Fitting a minibinder to a mixed polar and hydrophobic helical surface

The chemical problem at this site is to cover a hydrophobic patch without stranding the polar groups around it. The target, a putative membrane protein from Criblamydia sequanensis, presents helices in which leucines and a methionine lie among serines, amides and charged residues, next to a glycine-rich loop. Any polar group that loses its water to a binder needs a partner in return.

The target sequence is: MNYISDFFLFIVATLAGNWLWQLWLDKREAKIQKAKTLKDFLAKIQSCILELEYNAAPGIGGPRSLFKLTAQEQLLHSTEVSLLGEELANSLKQLVIEAGVANGEYSMKGPGGVKGMSNLLKASLQKKSEELQT

The starting design, a 71-residue minibinder, is: SDDDEEFERLKREFDRILEEQKREMERLAEKRGVDFEEFYDFDFEFDSPEDIRRKARLLRDFYRLFKDLFA

The two are predicted to dock like this:
Amino acid sequence: MNYISDFFLFIVATLAGNWLWQLWLDKREAKIQKAKTLKDFLAKIQSCILELEYNAAPGIGGPRSLFKLTAQEQLLHSTEVSLLGEELANSLKQLVIEAGVANGEYSMKGPGGVKGMSNLLKASLQKKSEELQT
Amino acid sequence: SDDDEEFERLKREFDRILEEQKREMERLAEKRGVDFEEFYDFDFEFDSPEDIRRKARLLRDFYRLFKDLFA
């Protein structure tokens, strides 16, 4: 019977327990932060969907009402943009470029496919948003 | 001139690709019971070869996304 070694084992077990508890707390906090980050990204997707819907509406993309790009650019510049996948993100980038060109020309040549692409990307982002929520 | 000839060649090639891809997308839309005209709202007019190339990239991306959704 060795009380000194029992005391040493108690100290080591307490430190190990504290380390395991702290590790568990850190993991739990990381999970909570990841969920918040995803929720914020999904909100950016929803804002982008609404902006694409606006741009597809009749009369938008002419001299009186330019295409809106703010929500699309915000989504594209987010740190979580990789969650869209490369093809979807690149297609949205190309749409932003084409809409920007149309805005610069005051849509004198018509929307140039911006409305059709806006409707399609709206549907694709809706699908991606659903996938990310499961 | 060579620039005019290239421009007309690019327009013909764009129209050929568009017609082919449009038929495939219409087939996919019919198969899925989706109104293709709801998504296809393009008005392609070209002032330059660069304009054709830019809009060809847009059409390519549209076609890929359409297939990802409905193929």

All structures and effects here are computed rather than measured, each effect reflecting how a predicted interface is rated. The binder meets the target with its second helix and the loop before it. Each trial modifies the template, meaning the best design so far.

Trial 1, F39Y/F66M/L69F, is predicted to be very harmful. In the starting binder, Phe39 in the loop and Phe66 and Leu69 on the second helix converge on the target's Leu120. The variant cannot be placed reliably, so its contacts are unknown. Reshaping three neighbours of one leucine may spoil their joint fit.

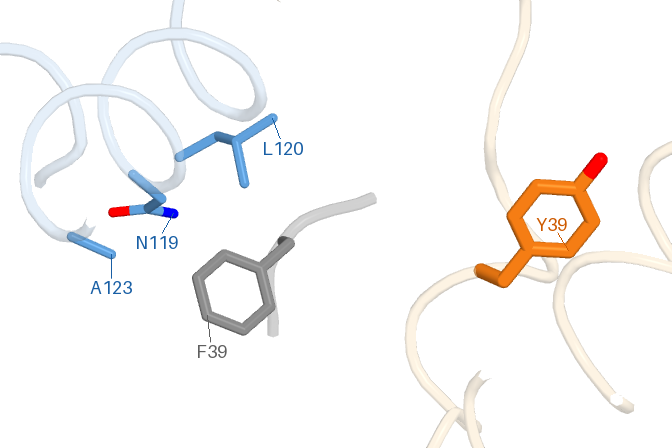
F39Y on the template's pose, with the old side chain gray, the new one orange, and target Asn119, Leu120 and Ala123 blue. Only one of the repeated predictions is pictured each time, with dashes for its possible hydrogen bonds; the discussion ignores those that don't recur across predictions.

Trial 2, D61A/L65Q, gives a large predicted gain. On the second helix, Ala61 rests against the target's Ser91 as the aspartate did, but without a charge. Gln65 keeps the leucine's contacts with target Ser91, Leu120 and Leu121, exchanges Met117 for Leu88, and adds a hydrogen bond to Ser124. Glutamine plausibly suits this border because its methylenes can pack while its amide finds a hydroxyl. Removing the aspartate may also lower the cost of shedding water, and the two effects cannot be separated. This design becomes the template.

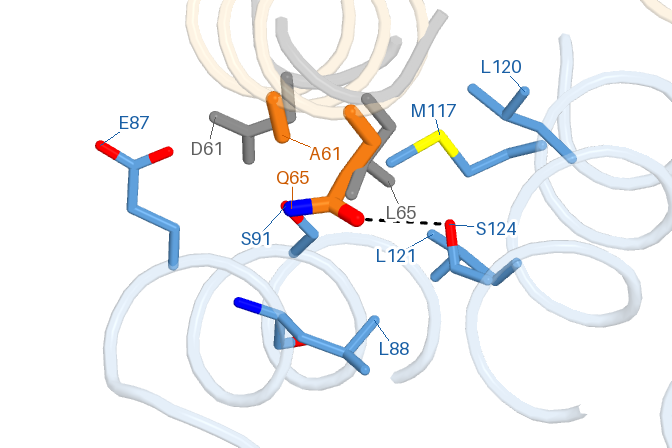
L65Q and D61A with target Glu87, Leu88, Ser91, Met117, Leu120, Leu121 and Ser124.

In trial 3, E38A/F66M brings a large predicted loss. The binder's Glu38 makes a backbone hydrogen bond to target Asn119, which alanine could in principle keep. Suspicion therefore leans toward replacing the rigid Phe66 ring, which lies on target Leu120, with a flexible chain, though there is no dependable model of the variant to check.

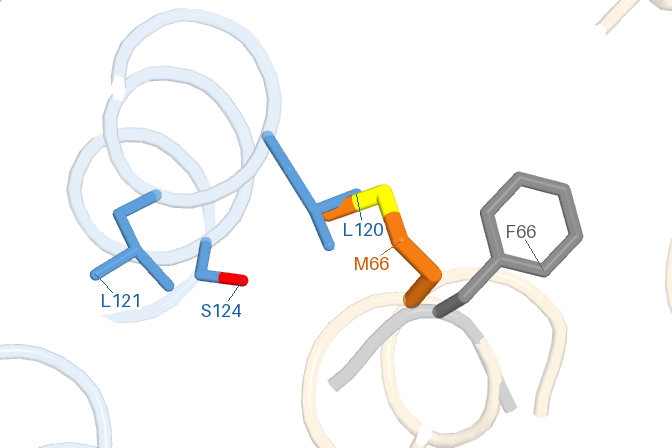
F66M on the template's pose, with target Leu120, Leu121 and Ser124.

Trial 4 makes R54Y/K55M/F66E and is predicted to be strongly harmful. The binder's Arg54 and Lys55 both form salt bridges to target Glu98. The substitutions remove both positive charges and put a carboxylate where Phe66 covered target Leu120. Either change could be costly, and no convincing complex emerges.

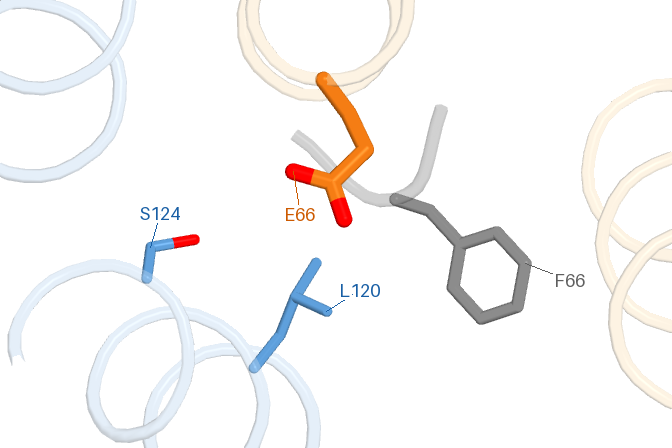
F66E on the template's pose, with target Leu120 and Ser124.

For F66L/D68N, trial 5, the predicted loss is large. The binder's Asp68 hydrogen bonds to target Lys127 through the backbone, which asparagine should permit, although the charge is lost. Leucine at binder position 66 stays hydrophobic but may cover target Leu120 less well than a ring. With the variant's placement uncertain, neither idea can be confirmed.

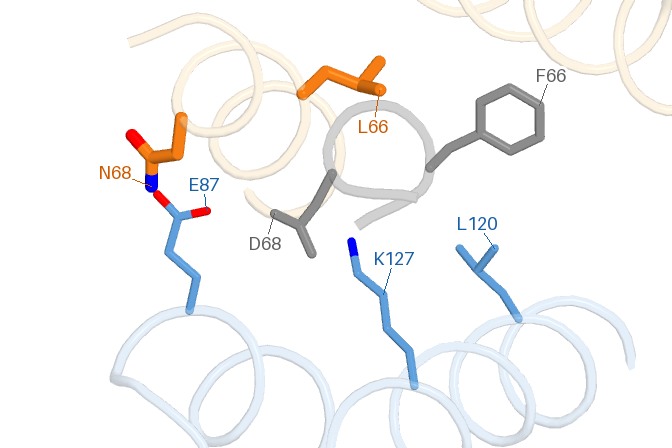
F66L and D68N on the template's pose, with target Glu87, Leu120 and Lys127.

Trial 6, L58I/F62Q/F66T, is predicted to be very harmful. These positions follow one face of the binder's second helix and together cover target Met117 and Leu120. The variant finds no well-defined position. Two rings have become smaller polar groups, and the beta-branched isoleucine and threonine are less suited to a helix, so both packing and helix stability may suffer.

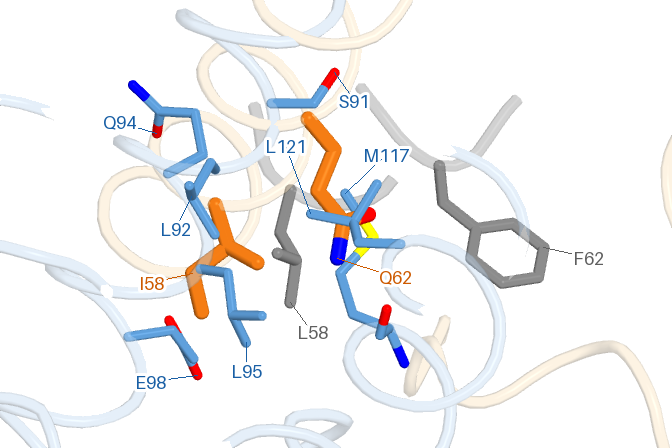
L58I and F62Q on the template's pose, with target Ser91, Leu92, Gln94, Leu95, Glu98, Met117 and Leu121.

Trial 7 combines F39L/A56G/A61L, for a large predicted loss. In the template, Phe39 lies on target Asn119 and Leu120, the binder's Ala61 sits against target Ser91, and its Ala56 makes no lasting contact. A lost ring, a helix loosened by glycine and crowding at position 61 are all candidates, with no trustworthy structure to distinguish them.

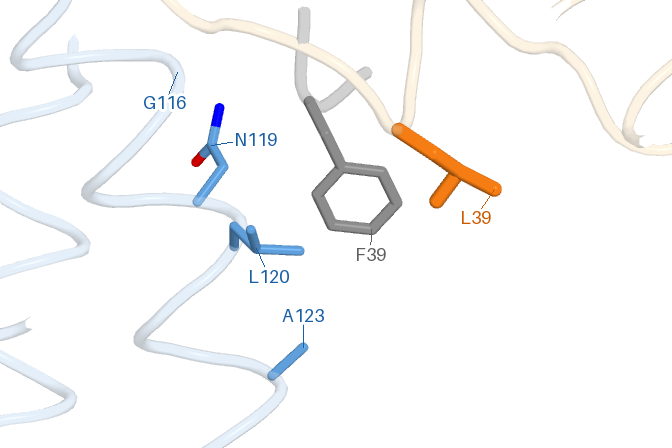
F39L on the template's pose, with target Gly116, Asn119, Leu120 and Ala123.

F39W/R54H, in trial 8, is predicted to be strongly harmful. The binder's Trp39 keeps target Asn119 and Leu120 and also reaches Ala123, but the neighbouring backbone hydrogen bond from binder Glu38 disappears. Where Arg54 lay along target Ile97 and Val101 and paired with Glu98, the shorter, mostly neutral histidine only grazes the surface. The larger ring's extra reach apparently cannot repay these losses.

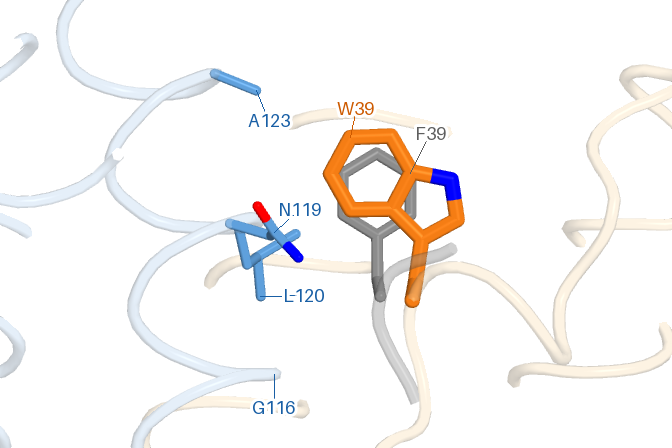
F39W with target Gly116, Asn119, Leu120 and Ala123.

Trial 9, F39Y/Q65L, produces a large predicted loss. It adds a hydroxyl to the binder's loop ring and restores the original Leu65, whose side chain cannot hydrogen bond to target Ser124. That fits a useful role for Gln65, but two residues change and the new contacts cannot be read with confidence.

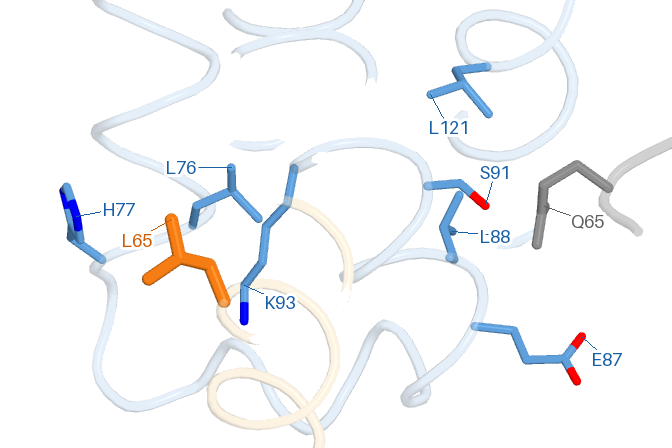
Q65L on the template's pose, with target residues including Glu87, Leu88, Ser91 and Leu121.

Trial 10 introduces D47V/R54K/L69Q and is predicted to be very harmful. Valine cannot form the salt bridge from the binder's loop Asp47 to target Lys109. Lysine keeps the charge of binder Arg54 but lacks its broad guanidinium group, and glutamine puts an amide where Leu69 met target Leu120, Ala123, Ser124 and Lys127. The modelled complex is too uncertain to apportion blame.

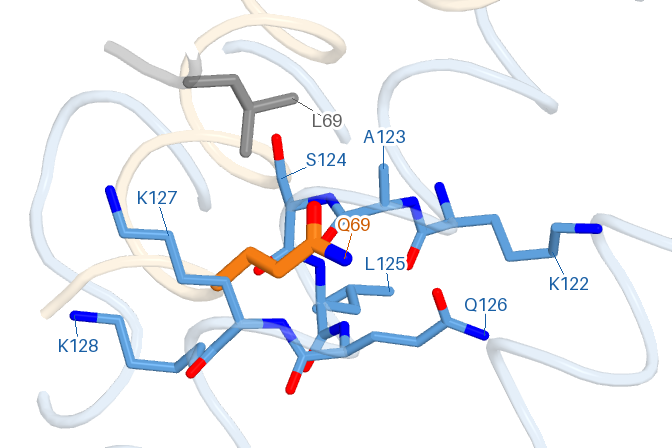
L69Q on the template's pose, with target Lys122 through Lys128.

Trial 11, F39Y/K55Q/L58F, is predicted to be helpful. The binder's Phe58 retains the leucine's contacts with target Gln94, Glu98 and Met117 and extends to Leu95 and Gly113. Binder Tyr39 packs as the phenylalanine did, while nearby Asp41 now settles against target Gly113 and Lys115 and hydrogen bonds to the Gly116 backbone. Binder Gln55 gives up the lysine's salt bridge to target Glu98 and its hydrogen bond to Gly112. Fuller packing by the new ring is a reasonable explanation, though no substitution is isolated. All three enter the template, and the tolerance of Tyr39 here points toward the other substitutions in trials 1 and 9.

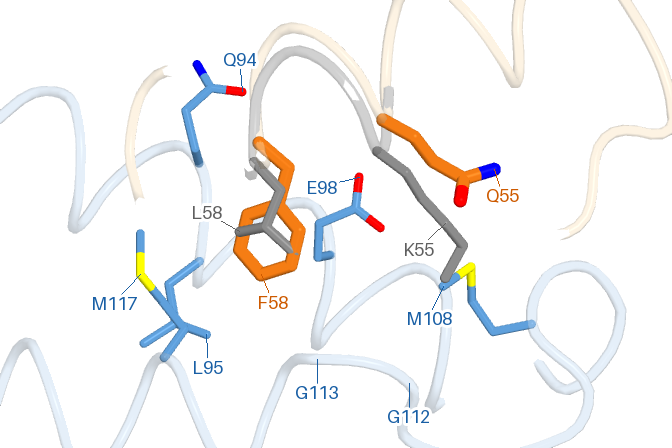
L58F and K55Q with target Gln94, Leu95, Glu98, Met108, Gly112, Gly113 and Met117.

With R57I/F66I, trial 12 shows a large predicted loss. The binder's Ile57 packs against target Gln94, which the arginine only brushed, and its Ile66 still touches target Leu120. The binder loop gains contacts with target Lys109 and Gly112 while losing its hydrogen bond to Gly116. These exchanges do not explain so large a drop, but every variant lacking Phe66 has fared badly.

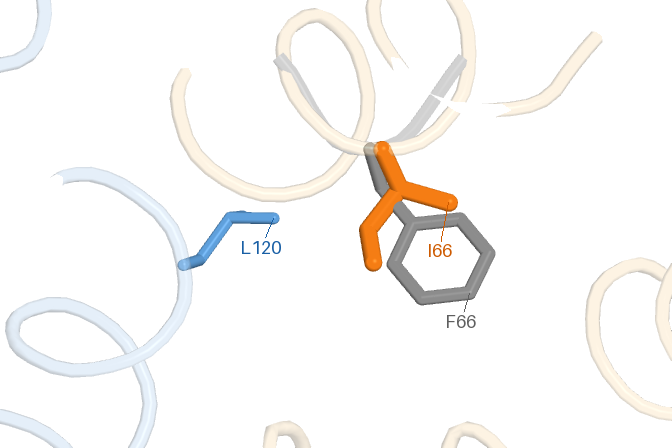
F66I with target Leu120.

Trial 13, E5Y/R64F, is predicted to be harmless, with essentially no change. Binder position 5, on the first helix, has no steady contact with either side chain, and position 64 only skims target Glu87 before and after. The new rings seem to have little to pack against, and the template is kept.

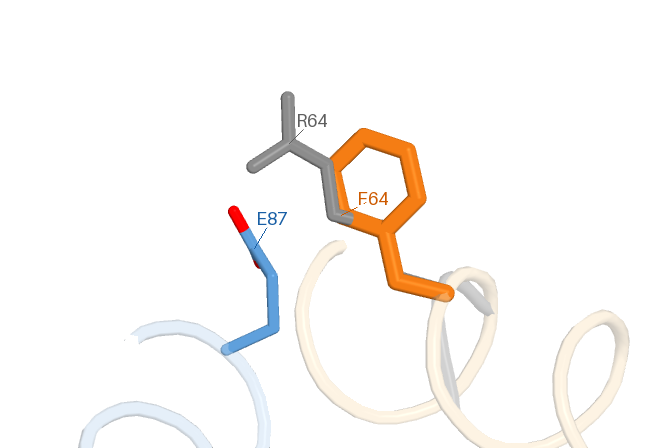
R64F with target Glu87.

In trial 14, E38A/E45Y/R54K yields neither a clear predicted gain nor a loss. The binder's Ala38 preserves the backbone hydrogen bond to target Asn119, which strengthens the case against F66M in trial 3. Its Tyr45 lies along target Lys109, Gly110 and Pro111, a loop the glutamate hardly reached. Binder Lys54, however, loses the arginine's packing and its salt bridge to target Glu98. The changes may cancel, or each may matter little. None is carried forward.

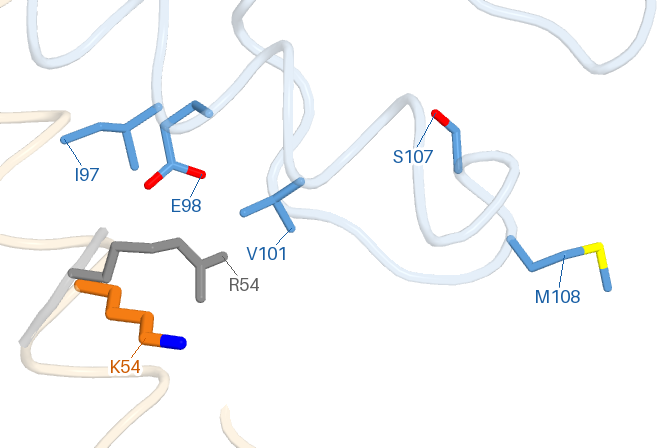
R54K with target Ile97, Glu98, Val101, Ser107 and Met108.

Trial 15, F58L/L69Q, is predicted to be very harmful. Returning binder position 58 to leucine surrenders target Leu95 and Gly113, just the contacts the ring had added. The binder's Gln69 stays on target Leu120 and Ala123 but loses Ser124. Thinner packing at one spot and a polar group against leucine at the other probably share the cost.

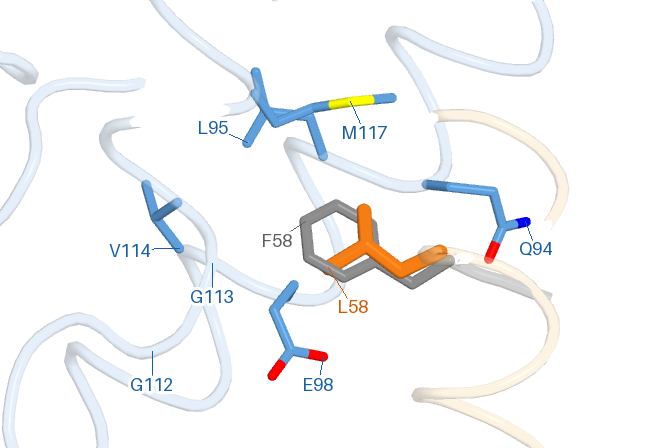
F58L with target Gln94, Leu95, Glu98, Gly112, Gly113, Val114 and Met117.

E45H/F58Q, trial 16, gives a large predicted loss, and the binder has no reliable placement. Since its Glu45 is peripheral, the likelier cause is swapping the Phe58 ring for an amide beside the hydrophobic Leu95 and Met117 of the target.

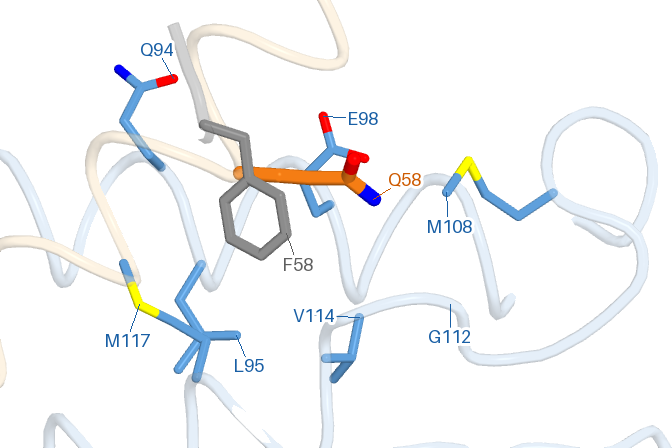
F58Q on the template's pose, with target Gln94, Leu95, Glu98, Met108, Gly112, Val114 and Met117.

Trial 17 makes A61P/L69Q and is predicted to be strongly harmful. In the template, Ala61 nestles against target Ser91 and Gln94, with a backbone hydrogen bond to the serine, and binder Leu69 helps cover target Leu120. The variant adopts a different pose in which neither new residue holds a contact. Proline lacks an amide hydrogen and may distort the helix, while L69Q has accompanied a large loss each time it appears.

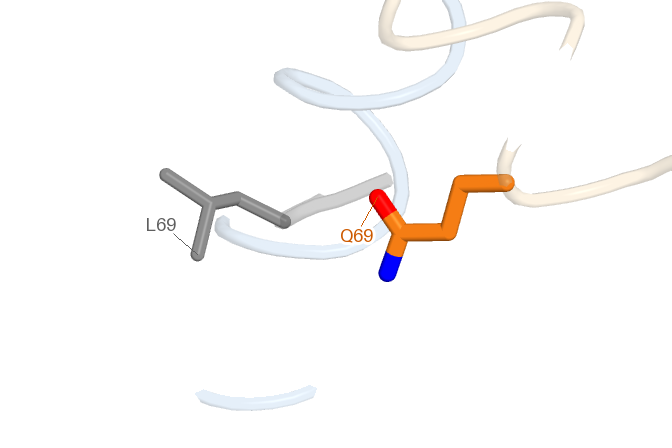
L69Q with the template laid onto the variant's pose and no target residue near enough to draw.

The best design overall comes from trial 11. It carries F39Y/K55Q/L58F/D61A/L65Q, has a confidently modelled interface, and represents a large predicted gain over the start.

Its sequence is: SDDDEEFERLKREFDRILEEQKREMERLAEKRGVDFEEYYDFDFEFDSPEDIRRQARFLRAFYRQFKDLFA

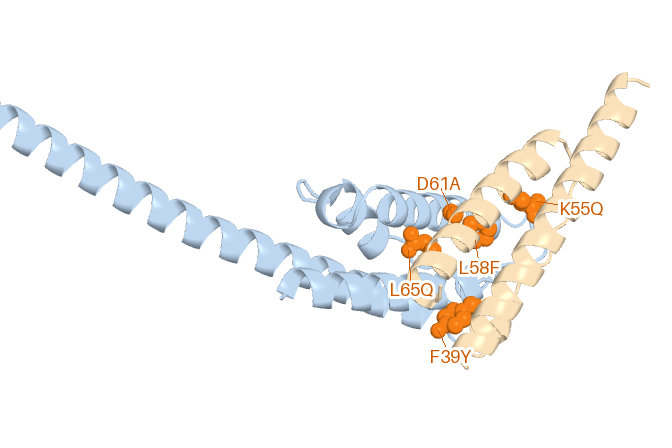
The whole final complex, with the target pale blue, the binder pale orange, and side chains that differ from the start as orange spheres.

The predictions favor a binder helix with a hydrophobic face of Phe58, Phe62, Phe66 and Leu69, laid across the target's Leu95, Met117 and Leu120. Rings appear preferable at binder positions 58 and 66, although these are inferences from combined substitutions. Along the serine-bearing edge, the favored pairing is a small, uncharged Ala61 against target Ser91 and a Gln65 that both packs and hydrogen bonds to target Ser124. The binder's Arg54 supplies packing and a salt bridge to target Glu98, while its Lys55 can be given up, at least alongside Phe58 and Tyr39.

In the binder loop, the predictions favor tyrosine or phenylalanine at 39 over target Asn119 and Leu120, supported by hydrogen bonds from the backbone of binder residue 38 and from Asp41 to the target's glycines. They argue against polar or smaller residues on the hydrophobic face, bulk or proline at 61, and removing both positive charges near target Glu98. Aromatic groups added where they scarcely reach the target bring no predicted benefit.